User: What is the target, and where does the antibody sit on it?

Model: It is a PqqD family protein from Actinomycetota. The site consists mostly of strands and loops, with a small contribution from a helix. All structures and binding outcomes here are computed predictions, not laboratory measurements.

User: The target sequence is: MRASSAYEIKHVRGGVAPALLADPSRVDQVEVLELESGEVVLLWDLGAADARRVVRALREELLTLEAEQFIARCRALDAQLAGGAGGLR

The starting antibody Fv is: VH: QVQLVQSGAEVKKPGASVKVSCKASGYTFTKYFIHWVRQAPGQGLEWMGRINPNTGETKYAPRLQDRVTMTRDTSTSTVYMELSSLRSEDTAVYYCARMSSVSDNYWGQGTTVTVSS VL: DVVMTQSPLSLPVTLGQPASISCKSSQSLLYSNGKNDLNWFQQRPGQSPRRLIYWASNRASGVPDRFSGSGSGTDFTLKISRVEAEDVGVYYCMQTDYSPPTFGQGTRLEIK

Predicted starting complex, target first:
């Protein structure tokens, strides 16, 4: 099953400015939604720039990965963020 | 069956605080956000904030952020909303809800809070 | 905050006739994935709100097909193809593309 048939990425923006112009203190939310259940299975509070990078990367992966590969990638990212590594590109 | 059951009606004086509870059942409590929404008499809906019951992390409406606190107790599957420094304009029905996913449509029965001198 | 403006605020309708409710957003709700996180809620008299529509046009589970949503960007519409007595209540749009989530003022639908 393709990832885009099983999951969706929701980005809740903490302000109306584009990410590059956003106040440094702005916090956005990034959610991974499982479409069949309607569940939010992962959630991250991120600065606007990091949220933009994560959303862009994950949406590309939605189009290219199988569902199991995609969620494994998201869980690995979640572990990285929980560990305080925070090295997003 | 998913159920959200709220505490009973409250009458408070200006300057007091109120704490409303919302007990969840019929699902895994820690997997879904709980939102709070209030409705003043004859008025529309106002989002107050939400809590992640797994982590305890909260986000509040900027207008209320100085006066609202949301907490949870995972052992009782209960969330709480506390509003301090009450004013007459805080008179409303307060709802807890699971509404953060596309399939969520579960609301508590509402708790009437009346603020009068 | 993103302001959501509904019209009309009061909507008297004859049973069996169509109804249409407009919701306008102060910011575009269209995002890079092509979706608008615009919701419609129904609140029947004395009841808690109930979600009817998500992502501007998707019906929530159990919602009759006489309800439909449309629109993109800043302009959204809820339509009821044939109003029934049980449709009496207040209808709210709500956006969740921006924090905080915000509701429209509500549209009171009444049978005349």
């Amino acid at each position: 099953m393709r990832a885009s048939s099983a999951y969706e990425i929701k980005h809740v923006r903490g302000g109306v400015a584009p990410a590059l112009l956003a106040d440094p203190s702005r916090v956005d939310q990034v959610e991974v939604l499982e479409l069949e259940s309607g569940e939010v299975v992962l959630l991250w509070d991120l600065g606007a720039a990091d949220a933009r990078r994560v959303v862009r990367a994950l949406r590309e992966e939605l189009l290219t990965l199988e569902a199991e590969q995609f969620i494994a990638r998201c869980r690995a990212l979640d572990a990285q963020l929980a560990g305080g590594a925070g090295g997003l590109r | 069956q998913v159920q959200l059951v709220q505490s009973g009606a409250e009458v408070k004086k200006p300057g007091a605080s109120v704490k409303v509870s919302c007990k969840a059942s019929g699902y895994t409590f820690t997997k879904y956000f709980i939102h709070w929404v209030r409705q003043a008499p004859g008025q529309g809906l106002e989002w107050m904030g939400r809590i992640n019951p797994n982590t305890g992390e909260t986000k509040y409406a900027p207008r209320l952020q100085d006066r609202v606190t949301m907490t949870r107790d995972t052992s009782t599957s209960t969330v709480y909303m506390e509003l301090s420094s009450l004013r007459s304009e805080d008179t409303a029905v307060y709802y807890c809800a699971r509404m953060s996913s596309v399939s969520d449509n579960y609301w508590g029965q509402g708790t009437t809070v009346t603020v009068s001198s | 905050d993103v302001v959501m403006t509904q019209s009309p605020l009061s909507l008297p309708v004859t049973l069996g006739q169509p109804a249409s409710i407009s919701c306008k957003s102060s910011q575009s709700l269209l995002y890079s994935n092509g979706k608008n996180d615009l919701n419609w809620f129904q609140q029947r008299p004395g009841q808690s709100p109930r979600r009817l529509i998500y992502w501007a046009s998707n019906r929530a589970s159990g919602v009759p097909d006489r309800f439909s949503g449309s629109g993109s960007g800043t302009d959204f519409t809820l339509k009821i193809s044939r109003v029934e007595a049980e449709d009496v209540g207040v209808y709210y749009c709500m956006q969740t593309d921006y924090s905080p989530p915000t509701f429209g003022q509500g549209t009171r639908l009444e049978i005349k």

How are designs compared?

Model: Each is judged against the baseline, the best design so far. Residues are numbered sequentially along each chain.

User: VH Lys59 grazes target Val27 and Gln29, while VL Tyr98 rests against target Arg13, Gly15 and Val16. Would VH K59Y/VL Y98W bind less well than the baseline?

Model: Yes, it is predicted to bind less well, so the baseline stays. No reliable pose emerges to show which mutation is responsible.

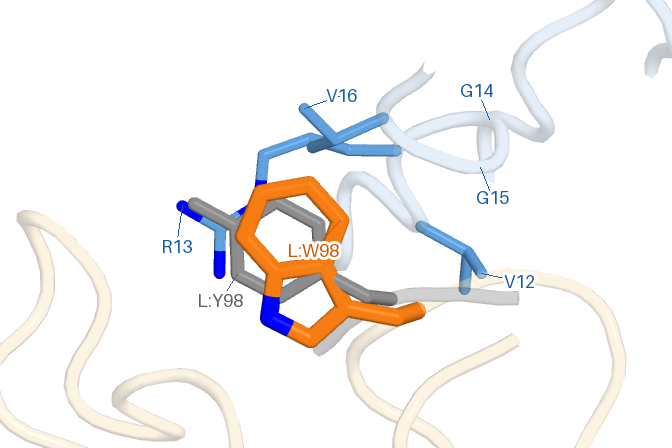
VL Y98W, with the old side chain gray, the new one orange, and target Val12 through Val16 blue. Throughout, dashed lines are the polar contacts of just the one model drawn; only those that persist from model to model count as bonds in the text.

User: VH Val102 brushes target Gly38, and VL Thr96 hydrogen-bonds to target Lys10. How does VH V102A/VL T96V rank against the baseline?

Model: The baseline is predicted to bind far more strongly. The variant's placement is uncertain. Valine lacks the hydroxyl that threonine offers Lys10, a plausible cost, but the VH mutation may also contribute.

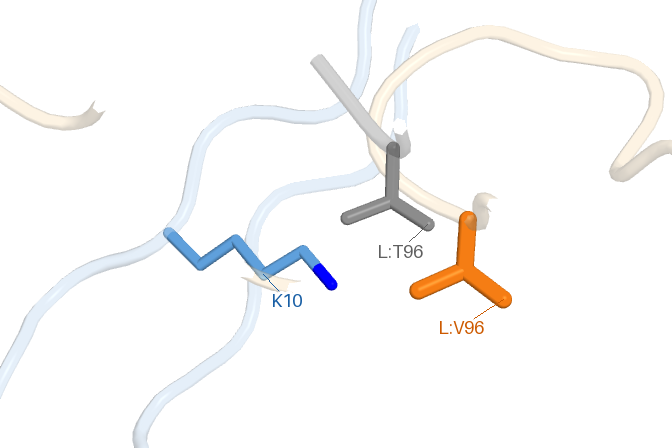
VL T96V beside target Lys10.

User: VL Asp97, in CDR-L3, holds target Arg13 through a salt bridge and a backbone hydrogen bond. Does D97F leave affinity intact?

Model: No, predicted affinity drops, and Asp97 stays. There is no dependable pose, though removing a negative charge beside arginine is a likely penalty.

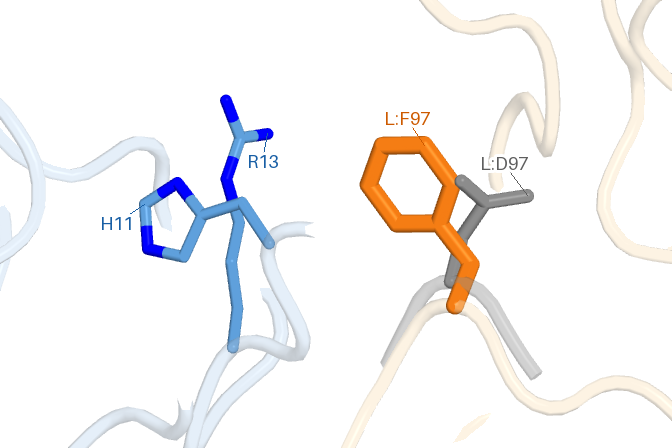
VL D97F with target His11 and Arg13.

User: VH Tyr32 lies against target Glu39 and hydrogen-bonds to it, while VH Asn52 has no consistent contact. Would VH Y32A/N52F bind less well?

Model: No, it is predicted to bind far better and becomes the baseline. Ala32 makes no lasting contact, but Phe52, in CDR-H2, settles against target Val40 and Leu43. The pose shifts: VH Lys31 gains a backbone hydrogen bond with target Val40 and VH Phe33 meets target Glu31, while hydrogen bonds to target Gly38 and Arg59 are lost. Covering the hydrophobic patch may explain the gain, although the mutations are not separated here.

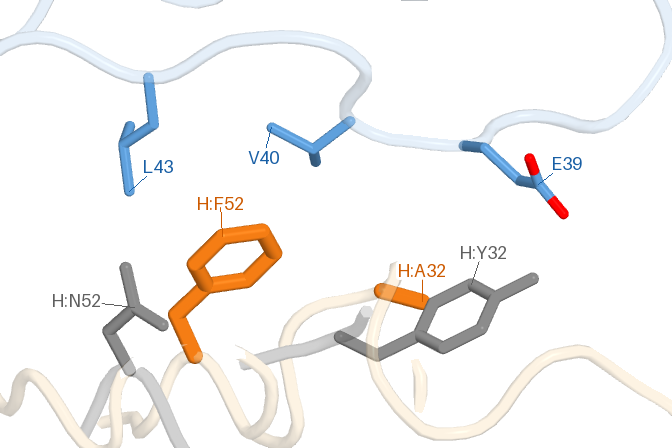
VH Y32A/N52F with target Glu39, Val40 and Leu43.

User: VH Ser101 now skims target Lys10 and Leu33. VL Tyr31 hydrogen-bonds to target His11 and also contacts target Arg13, Val55 and Arg59. Which binds more strongly, VH S101N/VL Y31R or the baseline?

Model: The baseline, by a wide predicted margin. The variant cannot be placed reliably. Arginine might be repelled by the target's arginines, or asparagine might fit poorly; this pair cannot distinguish the two.

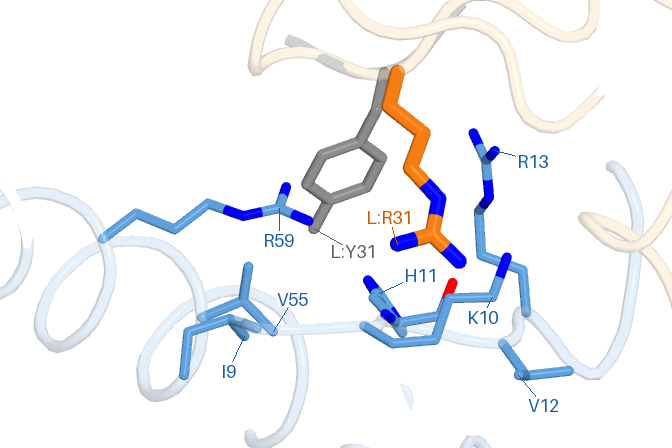
VL Y31R, laid onto the baseline's pose, near target His11, Arg13, Val55 and Arg59.

User: In this baseline, VL Asp97 forms salt bridges with target Lys10 and Arg13, plus its backbone bond. Does D97A preserve affinity?

Model: No, computed affinity falls, so it is set aside. Alanine keeps the backbone bond to Arg13 but loses the salt bridges, and VL Tyr31 leaves target Val55. Since both small and large neutral replacements do worse, the charge probably matters.

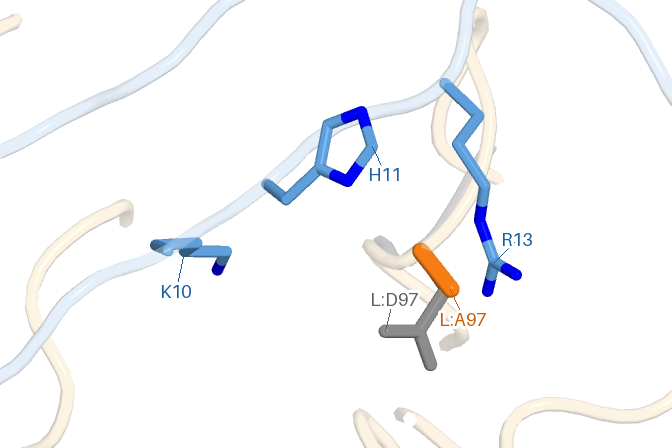
VL D97A with target Lys10, His11 and Arg13.

User: VH Val102, in CDR-H3, now nestles against target Glu8, Leu33 and Leu35. Would V102F bind less well?

Model: Yes, weaker binding is predicted. Of those partners, phenylalanine keeps only Leu35. Elsewhere, VL Asp97 loses its salt bridge to target Lys10, and VH Glu57 its hydrogen bond to target Gln29. The ring may be too bulky to sit where valine does.

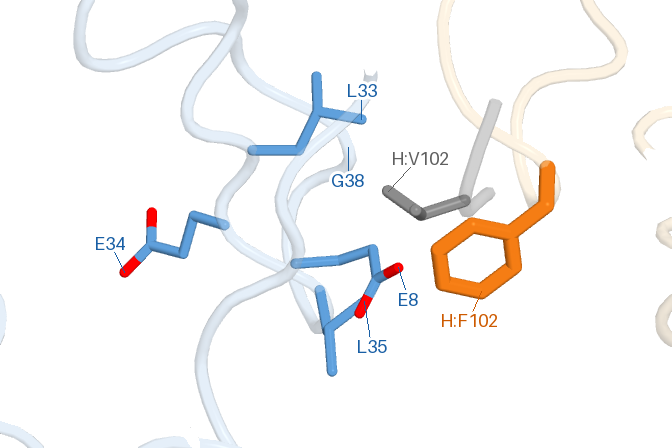
VH V102F with target Glu8, Leu33 and Leu35.

User: With VH Val102 and those contacts retained, how does V102P rank?

Model: The baseline is expected to bind far more strongly. No trustworthy pose explains this, but proline restricts the backbone and removes its amide hydrogen, which could distort the loop.

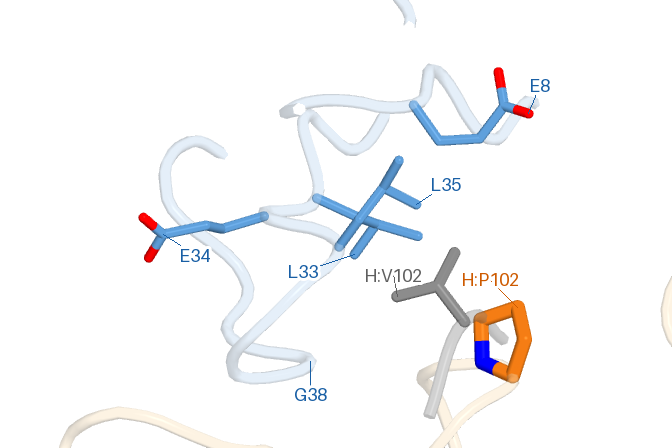
VH V102P, laid onto the baseline's pose, near target Glu8, Leu33 and Leu35.

User: VH Lys31 contacts target Glu39 and Val40, VH Arg98 hydrogen-bonds to the backbone of target Ser37, and VL Tyr98 covers target Arg13, Gly15 and Val16. Does VH K31H/VH R98H/VL Y98Q leave affinity intact?

Model: No, predicted affinity drops sharply, and none is kept. The pose is unresolved. Losing the aromatic cover could hurt, but so could either histidine.

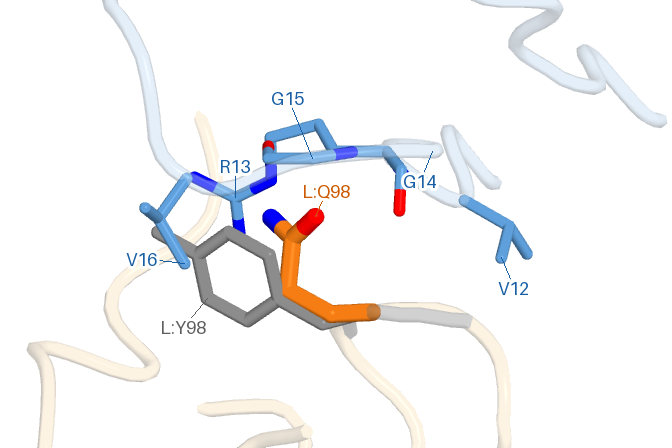
VL Y98Q, laid onto the baseline's pose, near target Arg13, Gly15 and Val16.

User: VL Pro101, in CDR-L3, has no stable contact with the target. Would P101F bind less well?

Model: No, it is predicted to bind better and becomes the baseline. Phe101 reaches target Val12, probably burying hydrophobic surface that proline leaves uncovered. VH Arg50 also gains a salt bridge with target Glu31, and VL Tyr98 a hydrogen bond to target Arg13.

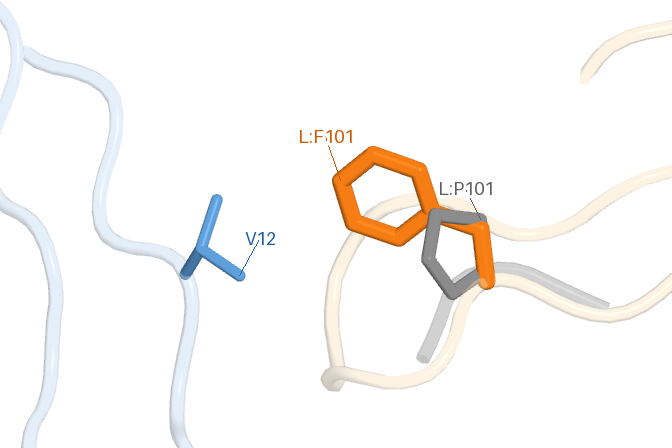
VL P101F beside target Val12.

User: VH Ala32 has no regular partner, while VL Tyr31 touches target His11, Arg13 and Val55. Which is stronger, VH A32Y/VL Y31R or the baseline?

Model: Neither; the predictions look equivalent, so the baseline stays. Tyr32 lies along target Ser37, Gly38 and Glu39, hydrogen-bonding to the Ser37 backbone. Arg31 gives up the hydrogen bond to His11 and sits against the like-charged Arg13, which loses its salt bridge with VL Asp97. Gains and losses may cancel.

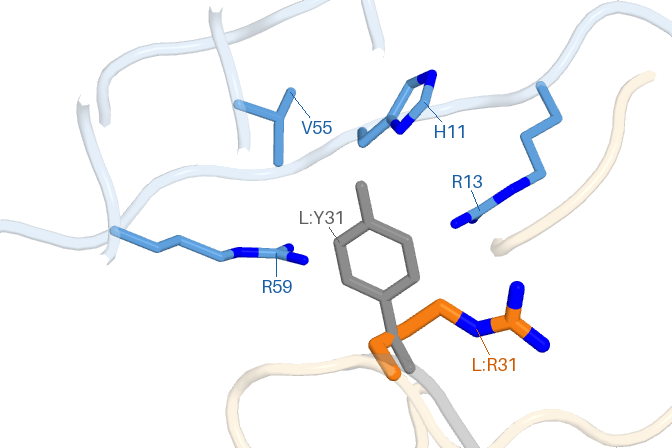
VL Y31R with target His11, Arg13, Val55 and Arg59.

User: VH Glu57 hydrogen-bonds to target Gln29 and lies near target Asp45. Does VH A32Y/VH E57S/VL Y31R, the same pair with a further mutation, preserve affinity?

Model: Predicted affinity actually increases, and all three carry forward. Ser57 hydrogen-bonds to both Gln29 and Asp45. VH Tyr32 again meets target Ser37 through Glu39, while VL Arg31 only grazes target Arg59. E57S alone distinguishes this design from the previous one, so the gain likely comes from replacing repulsion between acids with a hydrogen bond.

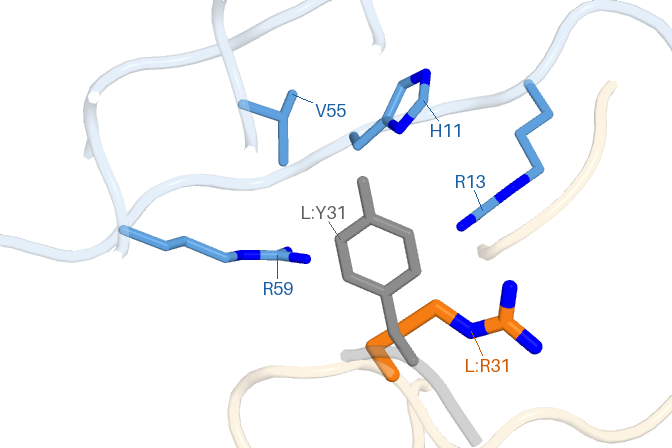
VL Y31R near target His11, Arg13, Val55 and Arg59.

User: VH Lys59 hydrogen-bonds to the backbone of target Val27. Would K59T bind less well?

Model: No, it is predicted to bind about as well, and Lys59 stays. Threonine bonds to target Gln29 instead, apparently an even trade.

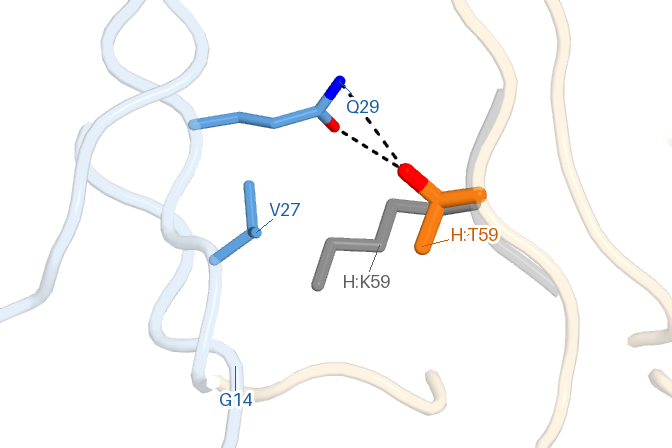
VH K59T with target Gly14, Val27 and Gln29.

User: VH Phe52 covers target Val40 and Leu43. How does F52I rank against the baseline?

Model: The baseline is predicted to bind far more strongly. Isoleucine touches Leu43 but misses Val40. VH Lys31 also loses its backbone bond to Val40, and VH Arg50 its salt bridge to target Glu31. Hydrophobicity alone seems insufficient; the ring's breadth probably lets it span the patch.

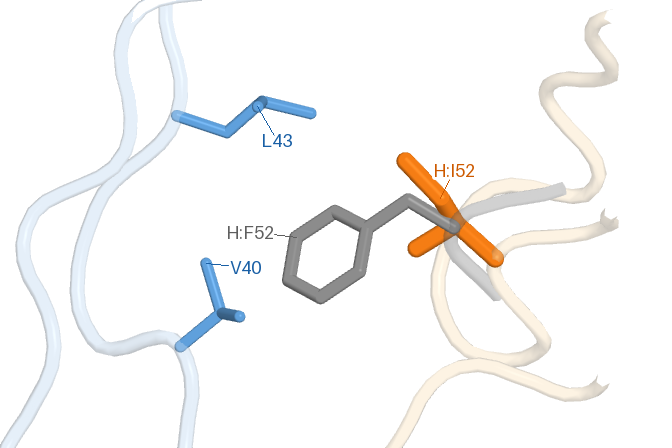
VH F52I with target Val40 and Leu43.

User: VH Phe52 retains those contacts, VH Thr55 lightly touches target Leu43, and VL Asp97 pairs its backbone with target Arg13. Does VH F52N/VH T55S/VL D97L leave affinity intact?

Model: No, modelled affinity falls steeply, and no clear pose emerges. That agrees with earlier losses on replacing Phe52 or Asp97, though each mutation's share is unknown.

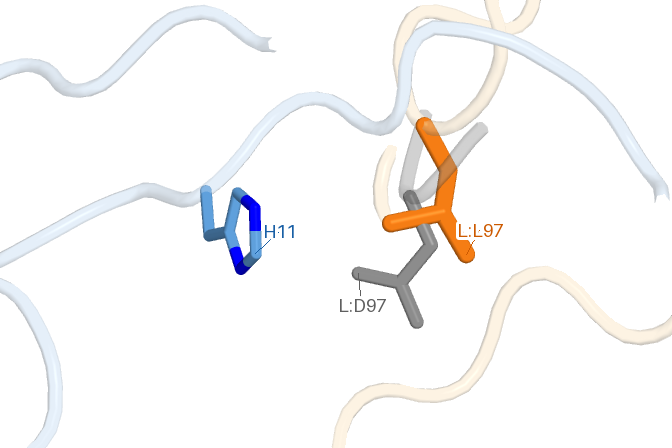
VL D97L near target His11.

User: Which design is best overall?

Model: The one carrying VH N52F/E57S and VL Y31R/P101F, with VH Tyr32 as in the start. It is predicted to bind far better than the starting Fv.

Its sequence is: VH: QVQLVQSGAEVKKPGASVKVSCKASGYTFTKYFIHWVRQAPGQGLEWMGRIFPNTGSTKYAPRLQDRVTMTRDTSTSTVYMELSSLRSEDTAVYYCARMSSVSDNYWGQGTTVTVSS VL: DVVMTQSPLSLPVTLGQPASISCKSSQSLLRSNGKNDLNWFQQRPGQSPRRLIYWASNRASGVPDRFSGSGSGTDFTLKISRVEAEDVGVYYCMQTDYSPFTFGQGTRLEIK

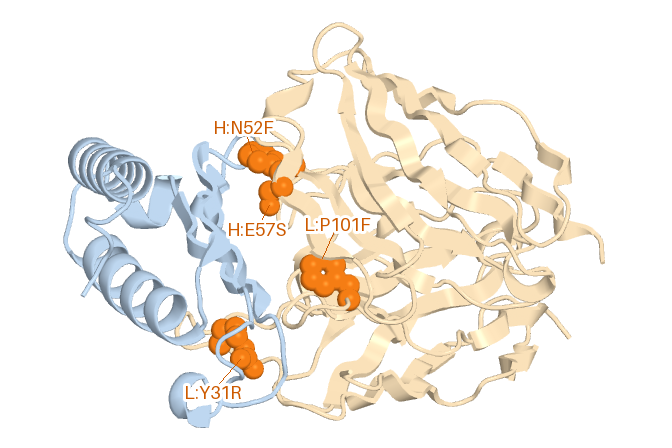
The final complex, with the target pale blue, the binder pale orange, and side chains that differ from the start as orange spheres.

User: What does this target want from a binder?

Model: The predictions favor aromatic rings on its hydrophobic spots: VH Phe52 across target Val40 and Leu43, alongside VH Phe33, and VL Phe101 on target Val12. At VH 102, near target Leu35, compact valine does better than phenylalanine or proline.

Around these, they favor a small, neutral hydrogen-bonding side chain at VH 57 and aspartate at VL 97, although the latter's salt bridges are absent from the final pose. That pose also has VL Asp37 and Thr96 holding target Lys10, VH Arg50 pairing with target Glu31, VL Tyr98 covering target Arg13, Gly15 and Val16, and the CDR-L3 backbone bonding to target Arg13. No design isolates those contributions.

There is some latitude at VH 59, which accepts lysine or threonine, and apparently at VH 32 and VL 31, which change only in combination with other positions. The predictions argue against an acid facing target Asp45, nonpolar replacements at VL 97, and a side chain at VH 52 too small to span the patch.